Sequence variants of a minibinder against a halobacterial SRPBCC family protein

The target, an SRPBCC family protein from Halobacteria, had this sequence: MCEVSVSRFVPATPEEVERLLTPARLIDAEGSFAVRETTERDGQTVVTAGRAGLELTFVFESGECRLSYEQVRGPLAQLSTTLSYESDDEGTTLTLESTVATGGPGIVDRVAAWKRKGELQRAIASLTRDL

The starting design, a minibinder of 69 residues, had this sequence: SIRQLIRALKRLKRRFQRLLSYLIREAARSGEGGAERARALKLRKKLARFIVRGLINDLKIELAAEEAQ

Co-folded model of the target and the binder:
């Protein structure tokens, strides 16, 4: 199991950032899987996504200045991600954090975490492109 | 260098794919429960290929950006 984190400052208010953040947009911004379906289940947003014969299901949870998800069905042993944003002087700092586990040896987890960090960098850049 | 890293990842991908193919074949031959283990290994092979291919593609983009400067 490995953890990765990226952060970015944007010259926008937390409210402006919040309006851009949706579950489907976050998954799409990561760039690895195409969103296939977004549904509501027990008050939580559920996103199904896939690519290259892989399919994943994510359950989202929202909090104050926070959007997080967990893989509940898919090929990884664990994938959890939290996007948080915080007022920071003249703007907002966004932080994306993920925990990833493949179910294999630790070295395999480290390779997956390396890919995961690239995904988070792309996601945060994509989410903030117009801010 | 980024080019050397891409070559190393391609070699690792090939070696890992061969190992998984061997393990899938062995699981398929191991009697009751073997087919299910083989299916699980096939999924892991697909995941591993996706992960390494994604890394190689990201590095190629980085290399192209570096060479353009």
């Amino acid at each position: 199991m490995c953890e990765v984190s990226v952060s970015r400052f944007v010259p926008a208010t937390p409210e402006e950032v919040e309006r851009l953040l949706t579950p489907a947009r976050l998954i799409d911004a990561e760039g690895s899987f195409a969103v296939r379906e977004t549904t509501e289940r027990d008050g939580q947003t559920v996103v199904t996504a896939g690519r290259a014969g892989l399919e994943l299901t994510f359950v989202f949870e929202s909090g104050e200045c926070r959007l997080s998800y967990e893989q509940v069905r898919g090929p990884l042993a664990q994938l959890s991600t939290t996007l948080s944003y915080e007022s920071d002087d003249e703007g907002t700092t966004l932080t994306l954090e993920s925990t990833v586990a493949t179910g294999g040896p630790g070295i395999v987890d480290r390779v997956a975490a390396w890919k995961r960090k690239g995904e988070l960098q792309r996601a945060i850049a994509s989410l903030t492109r117009d801010l | 260098s980024i080019r050397q890293l891409i070559r190393a990842l391609k070699r690792l991908k090939r070696r890992f794919q061969r190992l998984l193919s061997y393990l899938i074949r062995e699981a398929a031959r191991s009697g009751e429960g073997g087919a299910e283990r083989a299916r699980a290994l096939k999924l892991r092979k697909k995941l591993a290929r996706f992960i390494v291919r994604g890394l190689i593609n990201d590095l190629k983009i980085e290399l192209a950006a570096e060479e353009a400067q």

The site on the target had three parts. A helical stretch presented the hydrophobic side chains of Ile107, Val108, Val111, Ala112 and Trp114, along with the basic Lys115 and Arg122. A loop from Thr102 to Pro105 led into that stretch. Further strand and loop segments supplied Ser32, Phe33, Arg51 through Leu54, Pro75 and Leu76.

All structures and effects described here were computed, and none was measured by experiment. In each trial, mutations were made in the best binder so far, called the reference, and the variant was compared with it. The starting design was the first reference.

Trial 1. When L55V was put into the binder, predicted affinity for the target rose sharply. The starting design could not be placed reliably on the target, whereas the variant could, with Val55 in the binder's second helix resting against target Val111, Trp114 and Lys115. Valine is shorter than leucine and still hydrophobic, so it probably suited a space with little room to spare. L55V was carried forward.

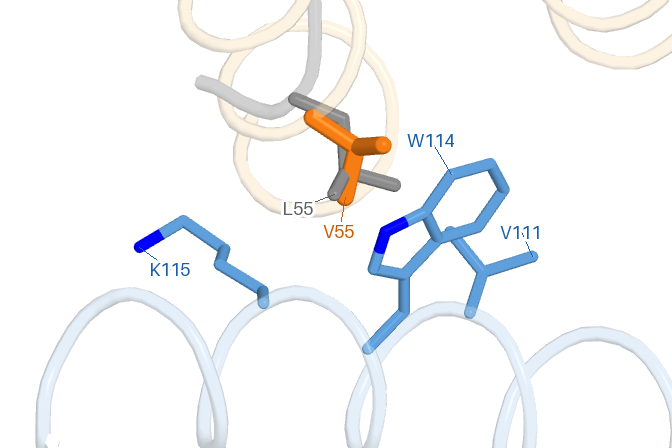
The L55V mutation, with the old side chain in gray, the new one in orange, and target Val111, Trp114 and Lys115 in blue. Here and below, any dashes link polar atoms that lie close in one sampled model; the discussion ignores those that don't recur across predictions.

Trial 2. With L47T, the computed affinity trailed that of the reference by a wide margin. Leu47, in the binder's second helix, had lain against target Pro75 and Leu76. Threonine still touched Pro75 and formed a hydrogen bond to its backbone, but no longer reached Leu76. Binder Leu43, Lys46 and Phe50 also lost their packing against target Pro75, Gly53 and Ser32, respectively. The hydrogen bond apparently could not repay the lost packing.

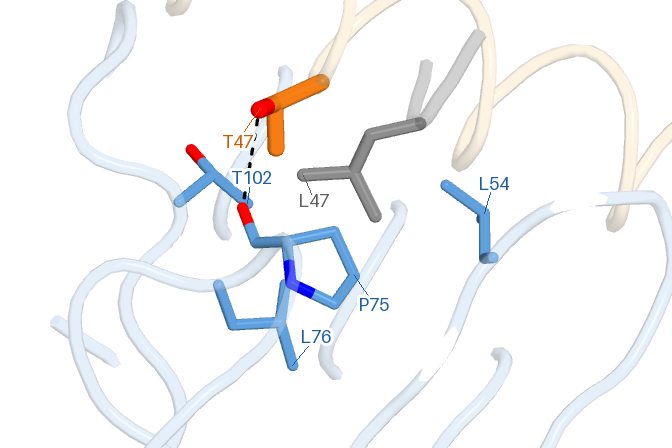
The L47T mutation beside target Leu54, Pro75, Leu76 and Thr102.

Trial 3. The L47V mutant was predicted to be strongly affinity-reducing. Like threonine, valine met target Pro75 but missed Leu76, and binder Phe50 again parted from target Ser32. Valine has roughly the shape of threonine without the hydroxyl, so the two trials together suggested that hydrophobicity was not enough here and that leucine's reach mattered.

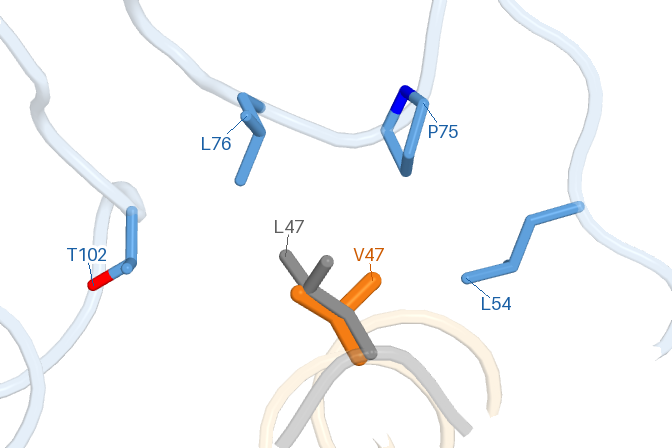
The L47V mutation beside target Leu54, Pro75, Leu76 and Thr102.

Trial 4. Set against the reference, G54Q was far weaker in modelled binding. Gly54, in the binder's second helix, had only grazed target Lys115, and the glutamine variant had no dependable placement. Glycine lets a helix approach another surface closely, so a long side chain may have crowded the target.

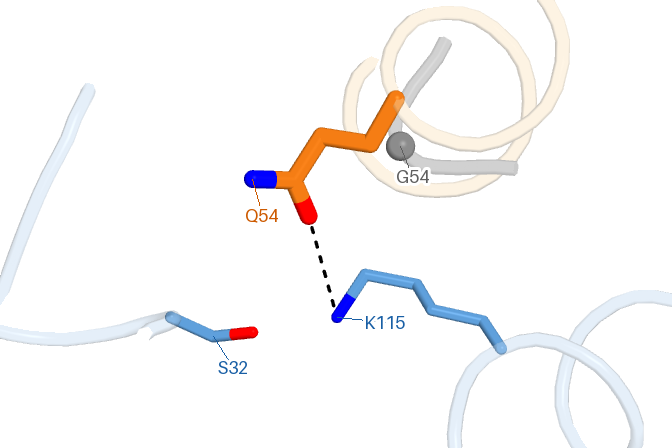
The G54Q mutation with target Ser32 and Lys115.

Trial 5. L12Y could be called a heavy loss for predicted binding. Leu12, in the binder's first helix, had made a hydrophobic contact with target Ile107, and with tyrosine no trustworthy complex emerged. A rigid ring with a polar tip was plausibly a poor substitute against this aliphatic surface.

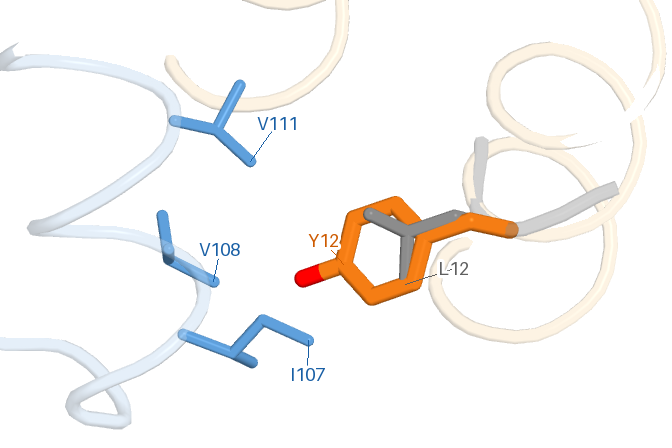
The L12Y mutation with target Ile107, Val108 and Val111.

Trial 6. Introducing L5Q raised the expected binding to the target. Leu5, near the start of the binder's first helix, had scarcely reached target Trp114, whereas Gln5 packed against it. Glutamine can lay its methylene groups and flat amide along an aromatic ring while remaining compatible with water, which may explain the gain. L5Q joined L55V in the reference.

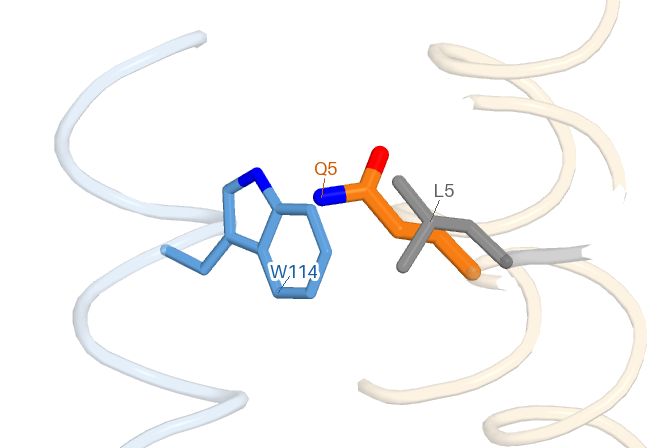
The L5Q mutation next to target Trp114.

Trial 7. When F50L was placed in the binder, predicted affinity fell steeply. Phe50, in the second helix, had spanned target Phe33, Arg51, Ala52, Leu54 and Lys115, and leucine retained only Leu54. Packing was also lost between binder Leu43, Lys46 and Val55 and target Pro75, Gly53 and Val111, respectively. The broad ring seemed to tie separate parts of the site together and help seat the whole helix.

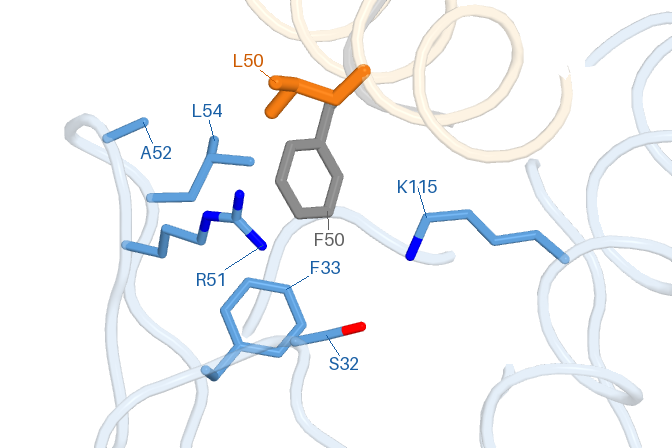
The F50L mutation among target Ser32, Phe33, Arg51, Ala52, Leu54 and Lys115.

Trial 8. The affinity computed for R44N+I51V lay far below that of the reference. In the binder's second helix, Arg44 had formed hydrogen bonds to the backbone of target Thr102 and Gly103, while Ile51 had nestled against target Val111, Ala112 and Lys115. The variant's position on the target was uncertain. Both mutations shortened an interacting side chain, and either or both could have caused the loss.

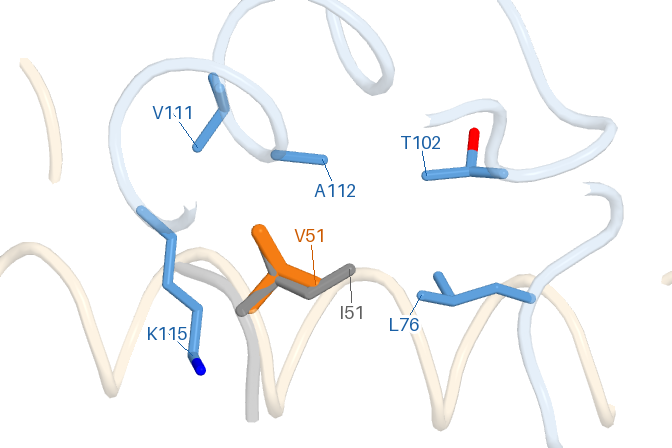
The I51V mutation with target Leu76, Thr102, Val111, Ala112 and Lys115.

Trial 9. The V55E mutant was classed by the prediction as severely affinity-reducing. Binder Val55 had sat against target Val111, Trp114 and Lys115, and glutamate left no credible bound arrangement. Although the lysine might seem to offer a salt bridge, the cost of burying a charge beside valine and tryptophan probably outweighed any attraction.

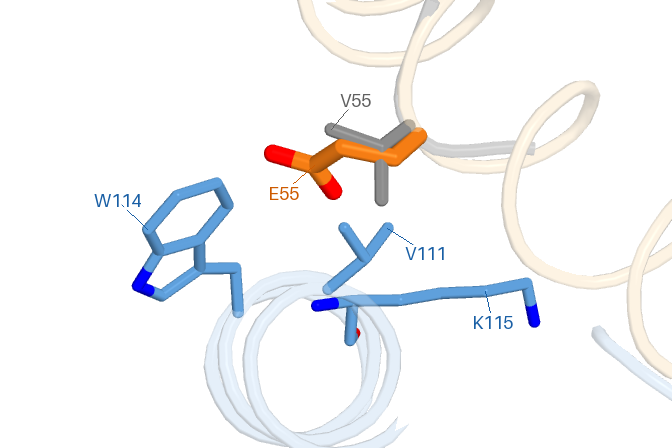
The V55E mutation with target Val111, Trp114 and Lys115.

Trial 10. Compared with the reference, V55M was predicted to bind much more weakly. Methionine touched the same target residues as valine, but binder Phe16 and Lys46 lost their packing against target Pro105 and Gly53, respectively. The longer side chain may have kept its own contacts by displacing the rest of the binder, consistent with the earlier preference for valine over leucine.

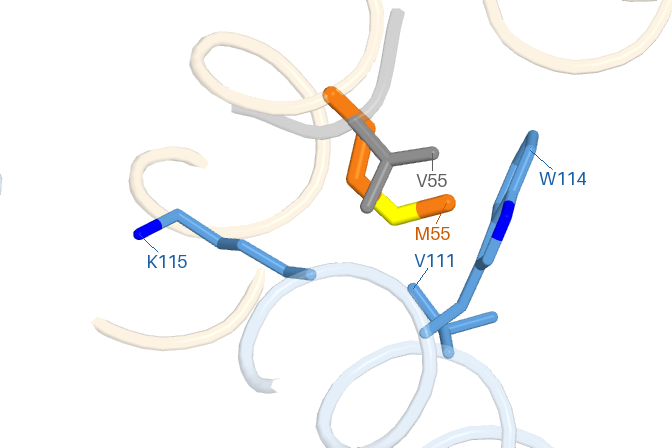
The V55M mutation with target Val111, Trp114 and Lys115.

Trial 11. K46F+L59Y counted as a major setback for modelled binding. In the binder's second helix, Lys46 had formed a hydrogen bond to the backbone of target Gly53 and lain along Gly53 and Leu54, while Leu59 had contacted target Trp114. The variant could not be positioned with confidence. A phenylalanine side chain cannot supply that hydrogen bond, and tyrosine may have been too bulky, but the two effects were not separated.

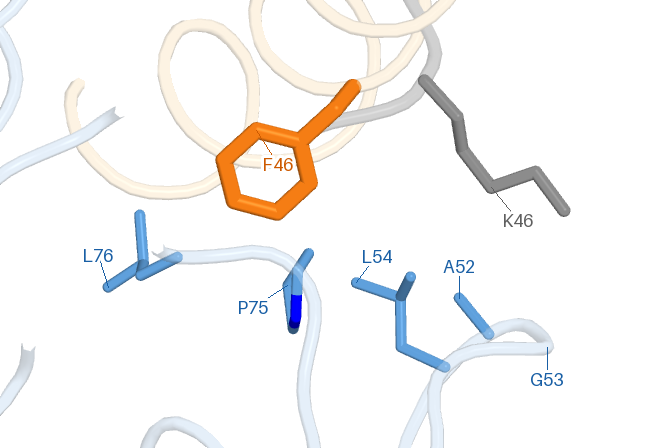
The K46F mutation with target Ala52, Gly53, Leu54, Pro75 and Leu76.

Trial 12. Introducing V52M left predicted binding essentially intact. Val52, in the binder's second helix, had only brushed target Val111, whereas methionine packed against target Val108. The contacts did not explain why this brought no gain, and the reference kept valine.

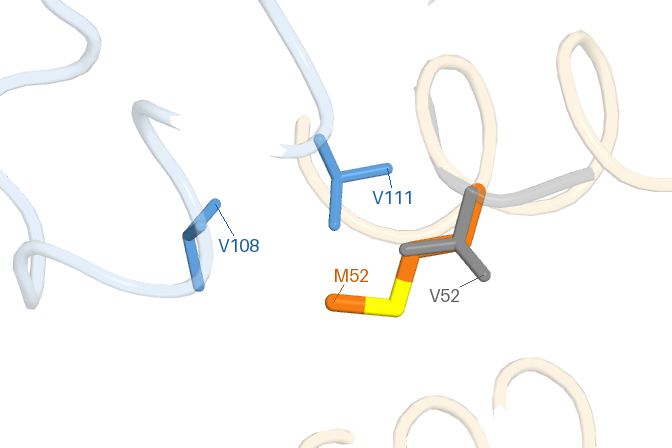
The V52M mutation near target Val108 and Val111.

Trial 13. When N57D was put into the binder, computed affinity held about steady. Neither asparagine nor aspartate at this second-helix position made a persistent contact with the target, which was probably why the added negative charge was tolerated. The mutation was not carried forward.

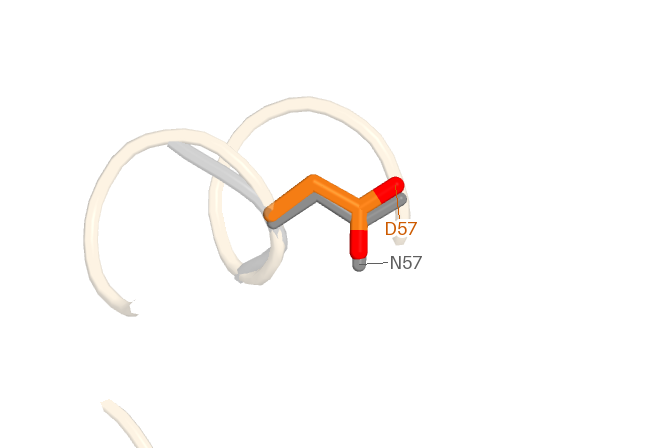
The N57D mutation, with no target residue near enough to be drawn.

Trial 14. The predicted affinity conferred by F16V+R44Y exceeded that of the reference. In the binder's first helix, Phe16 had touched target Pro105 and Val108, and Val16 kept only Val108. In the second, Arg44's hydrogen bonds to the backbone of target Thr102 and Gly103 gave way to Tyr44, which hydrogen-bonded to Thr102 and lay against Thr102, Gly104 and Pro105. The proline contact thus passed from one binder helix to the other. Aromatic rings pack well on proline and glycine, so the mutations may have been complementary, but neither was tested alone. Both entered the reference.

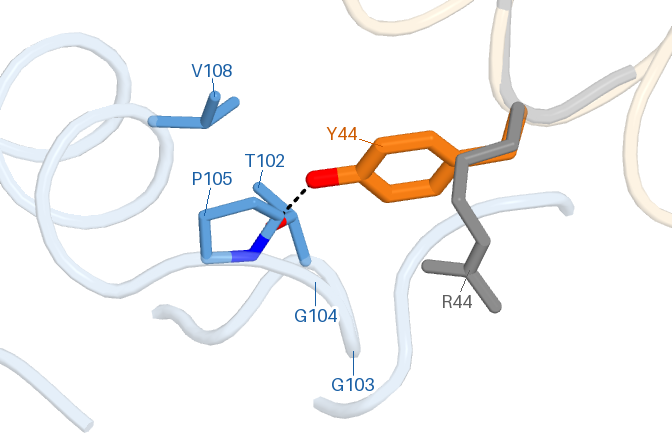
The R44Y mutation with target Thr102, Gly103, Gly104, Pro105 and Val108.

Trial 15. As modelled, the L47N mutant was strongly affinity-reducing. Binder Leu47 had still been packed against target Pro75 and Leu76, and asparagine yielded no reliable complex. Being both short and polar, it presumably could not cover this nonpolar patch, in keeping with the threonine and valine results.

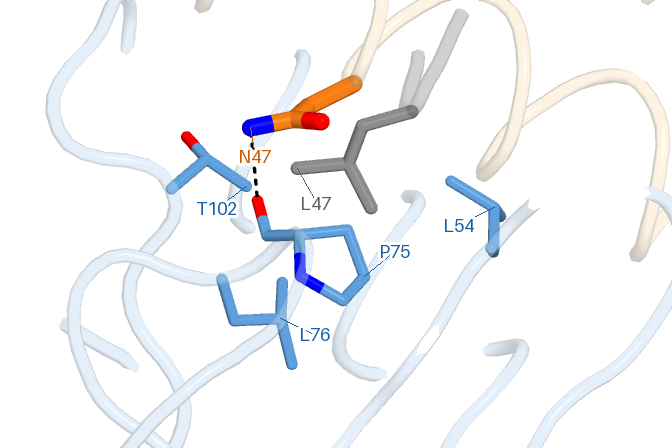
The L47N mutation beside target Leu54, Pro75, Leu76 and Thr102.

Trial 16. Relative to the reference, Y44Q+V55W was far weaker in expected binding. Binder Tyr44 had covered the target loop at Thr102, Gly104 and Pro105, and Val55 had fitted against the target helix, but the variant's binding mode was unresolved. An oversized Trp55 would fit the pattern seen with leucine and methionine, although removing the tyrosine ring could also have been responsible.

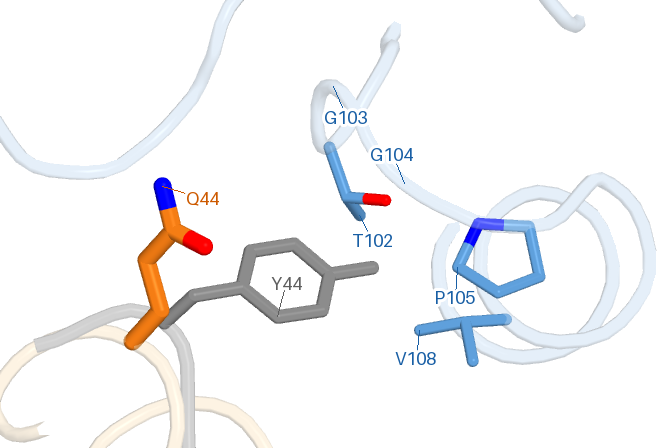
The Y44Q mutation, with the variant superimposed on the earlier design's pose, beside target Thr102, Gly103, Gly104, Pro105 and Val108.

Trial 17. I51W amounted to a large loss for predicted binding. Binder Ile51 had fitted against target Val111, Ala112 and Lys115, and the tryptophan variant found no convincing placement. Both residues are hydrophobic, so the likely difficulty was the bulk of the indole between closely packed helices.

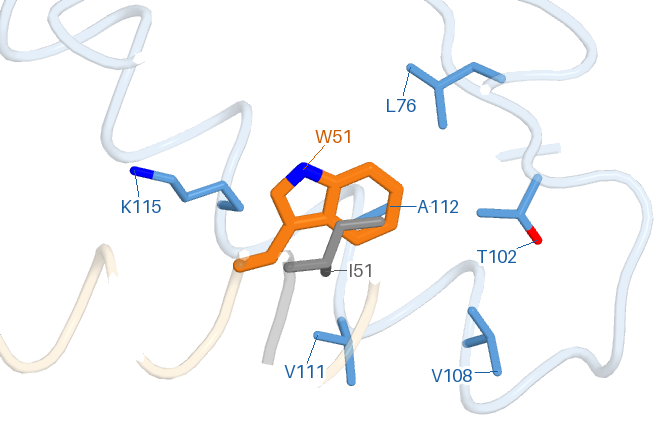
The I51W mutation among target Leu76, Thr102, Val108, Val111, Ala112 and Lys115.

Trial 18. Introducing R53N left computed binding about where it had been. Neither residue at this position in the binder's second helix engaged the target consistently, so the arginine's length and charge appeared dispensable. The reference was unchanged.

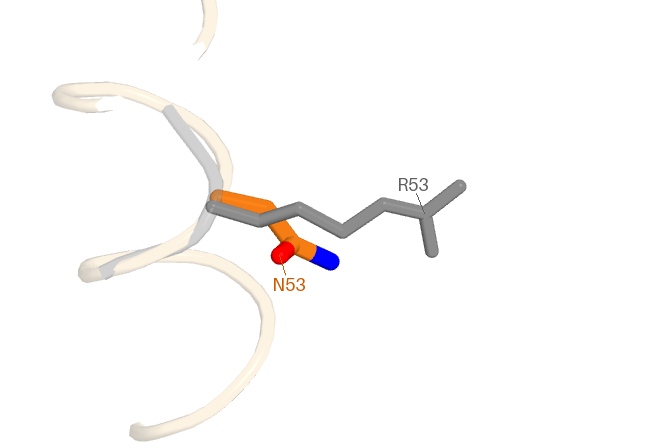
The R53N mutation, with no target residue near enough to be drawn.

The best design of the series was that of trial 14, which carried L5Q+F16V+R44Y+L55V. It ranked far above the starting design, and its interface was predicted with confidence.

Its sequence was: SIRQQIRALKRLKRRVQRLLSYLIREAARSGEGGAERARALKLYKKLARFIVRGVINDLKIELAAEEAQ

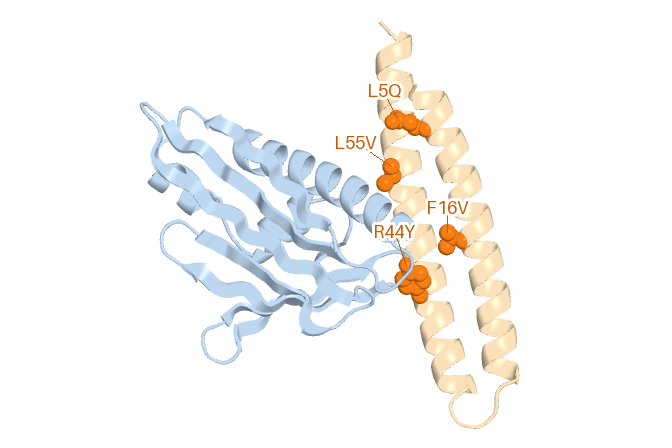
The whole final complex, with the target in pale blue, the binder in pale orange, and the side chains that differ from the start as orange spheres.

Against this target, the predictions favored a binder whose second helix carried most of the interface through side chains of closely matched size. Leu47 reached target Pro75 and Leu76, and the ring of Phe50 bridged target Phe33, the segment around Ala52, and Lys115. Ile51 and the compact Val55 fitted the target helix around Val111 and Lys115, while Gly54 probably allowed a close approach. Along the same binder helix, Leu43 touched target Pro75, Lys46 hydrogen-bonded to target Gly53, Asp58 formed a salt bridge with target Arg122, and Leu59 met target Trp114, although none of these four was varied alone.

In the binder's first helix, the predictions favored Gln5 against target Trp114 and Leu12 against target Ile107. They also favored a small Val16 in combination with an aromatic Tyr44 on the second helix, which covered the target loop at Pro105. Binder positions 52, 53 and 57 tolerated the mutations tried, without gain. The changes to avoid were shorter or polar side chains at 47, loss of the ring at 50, added bulk at 12, 51, 54 or 55, and a negative charge at 55.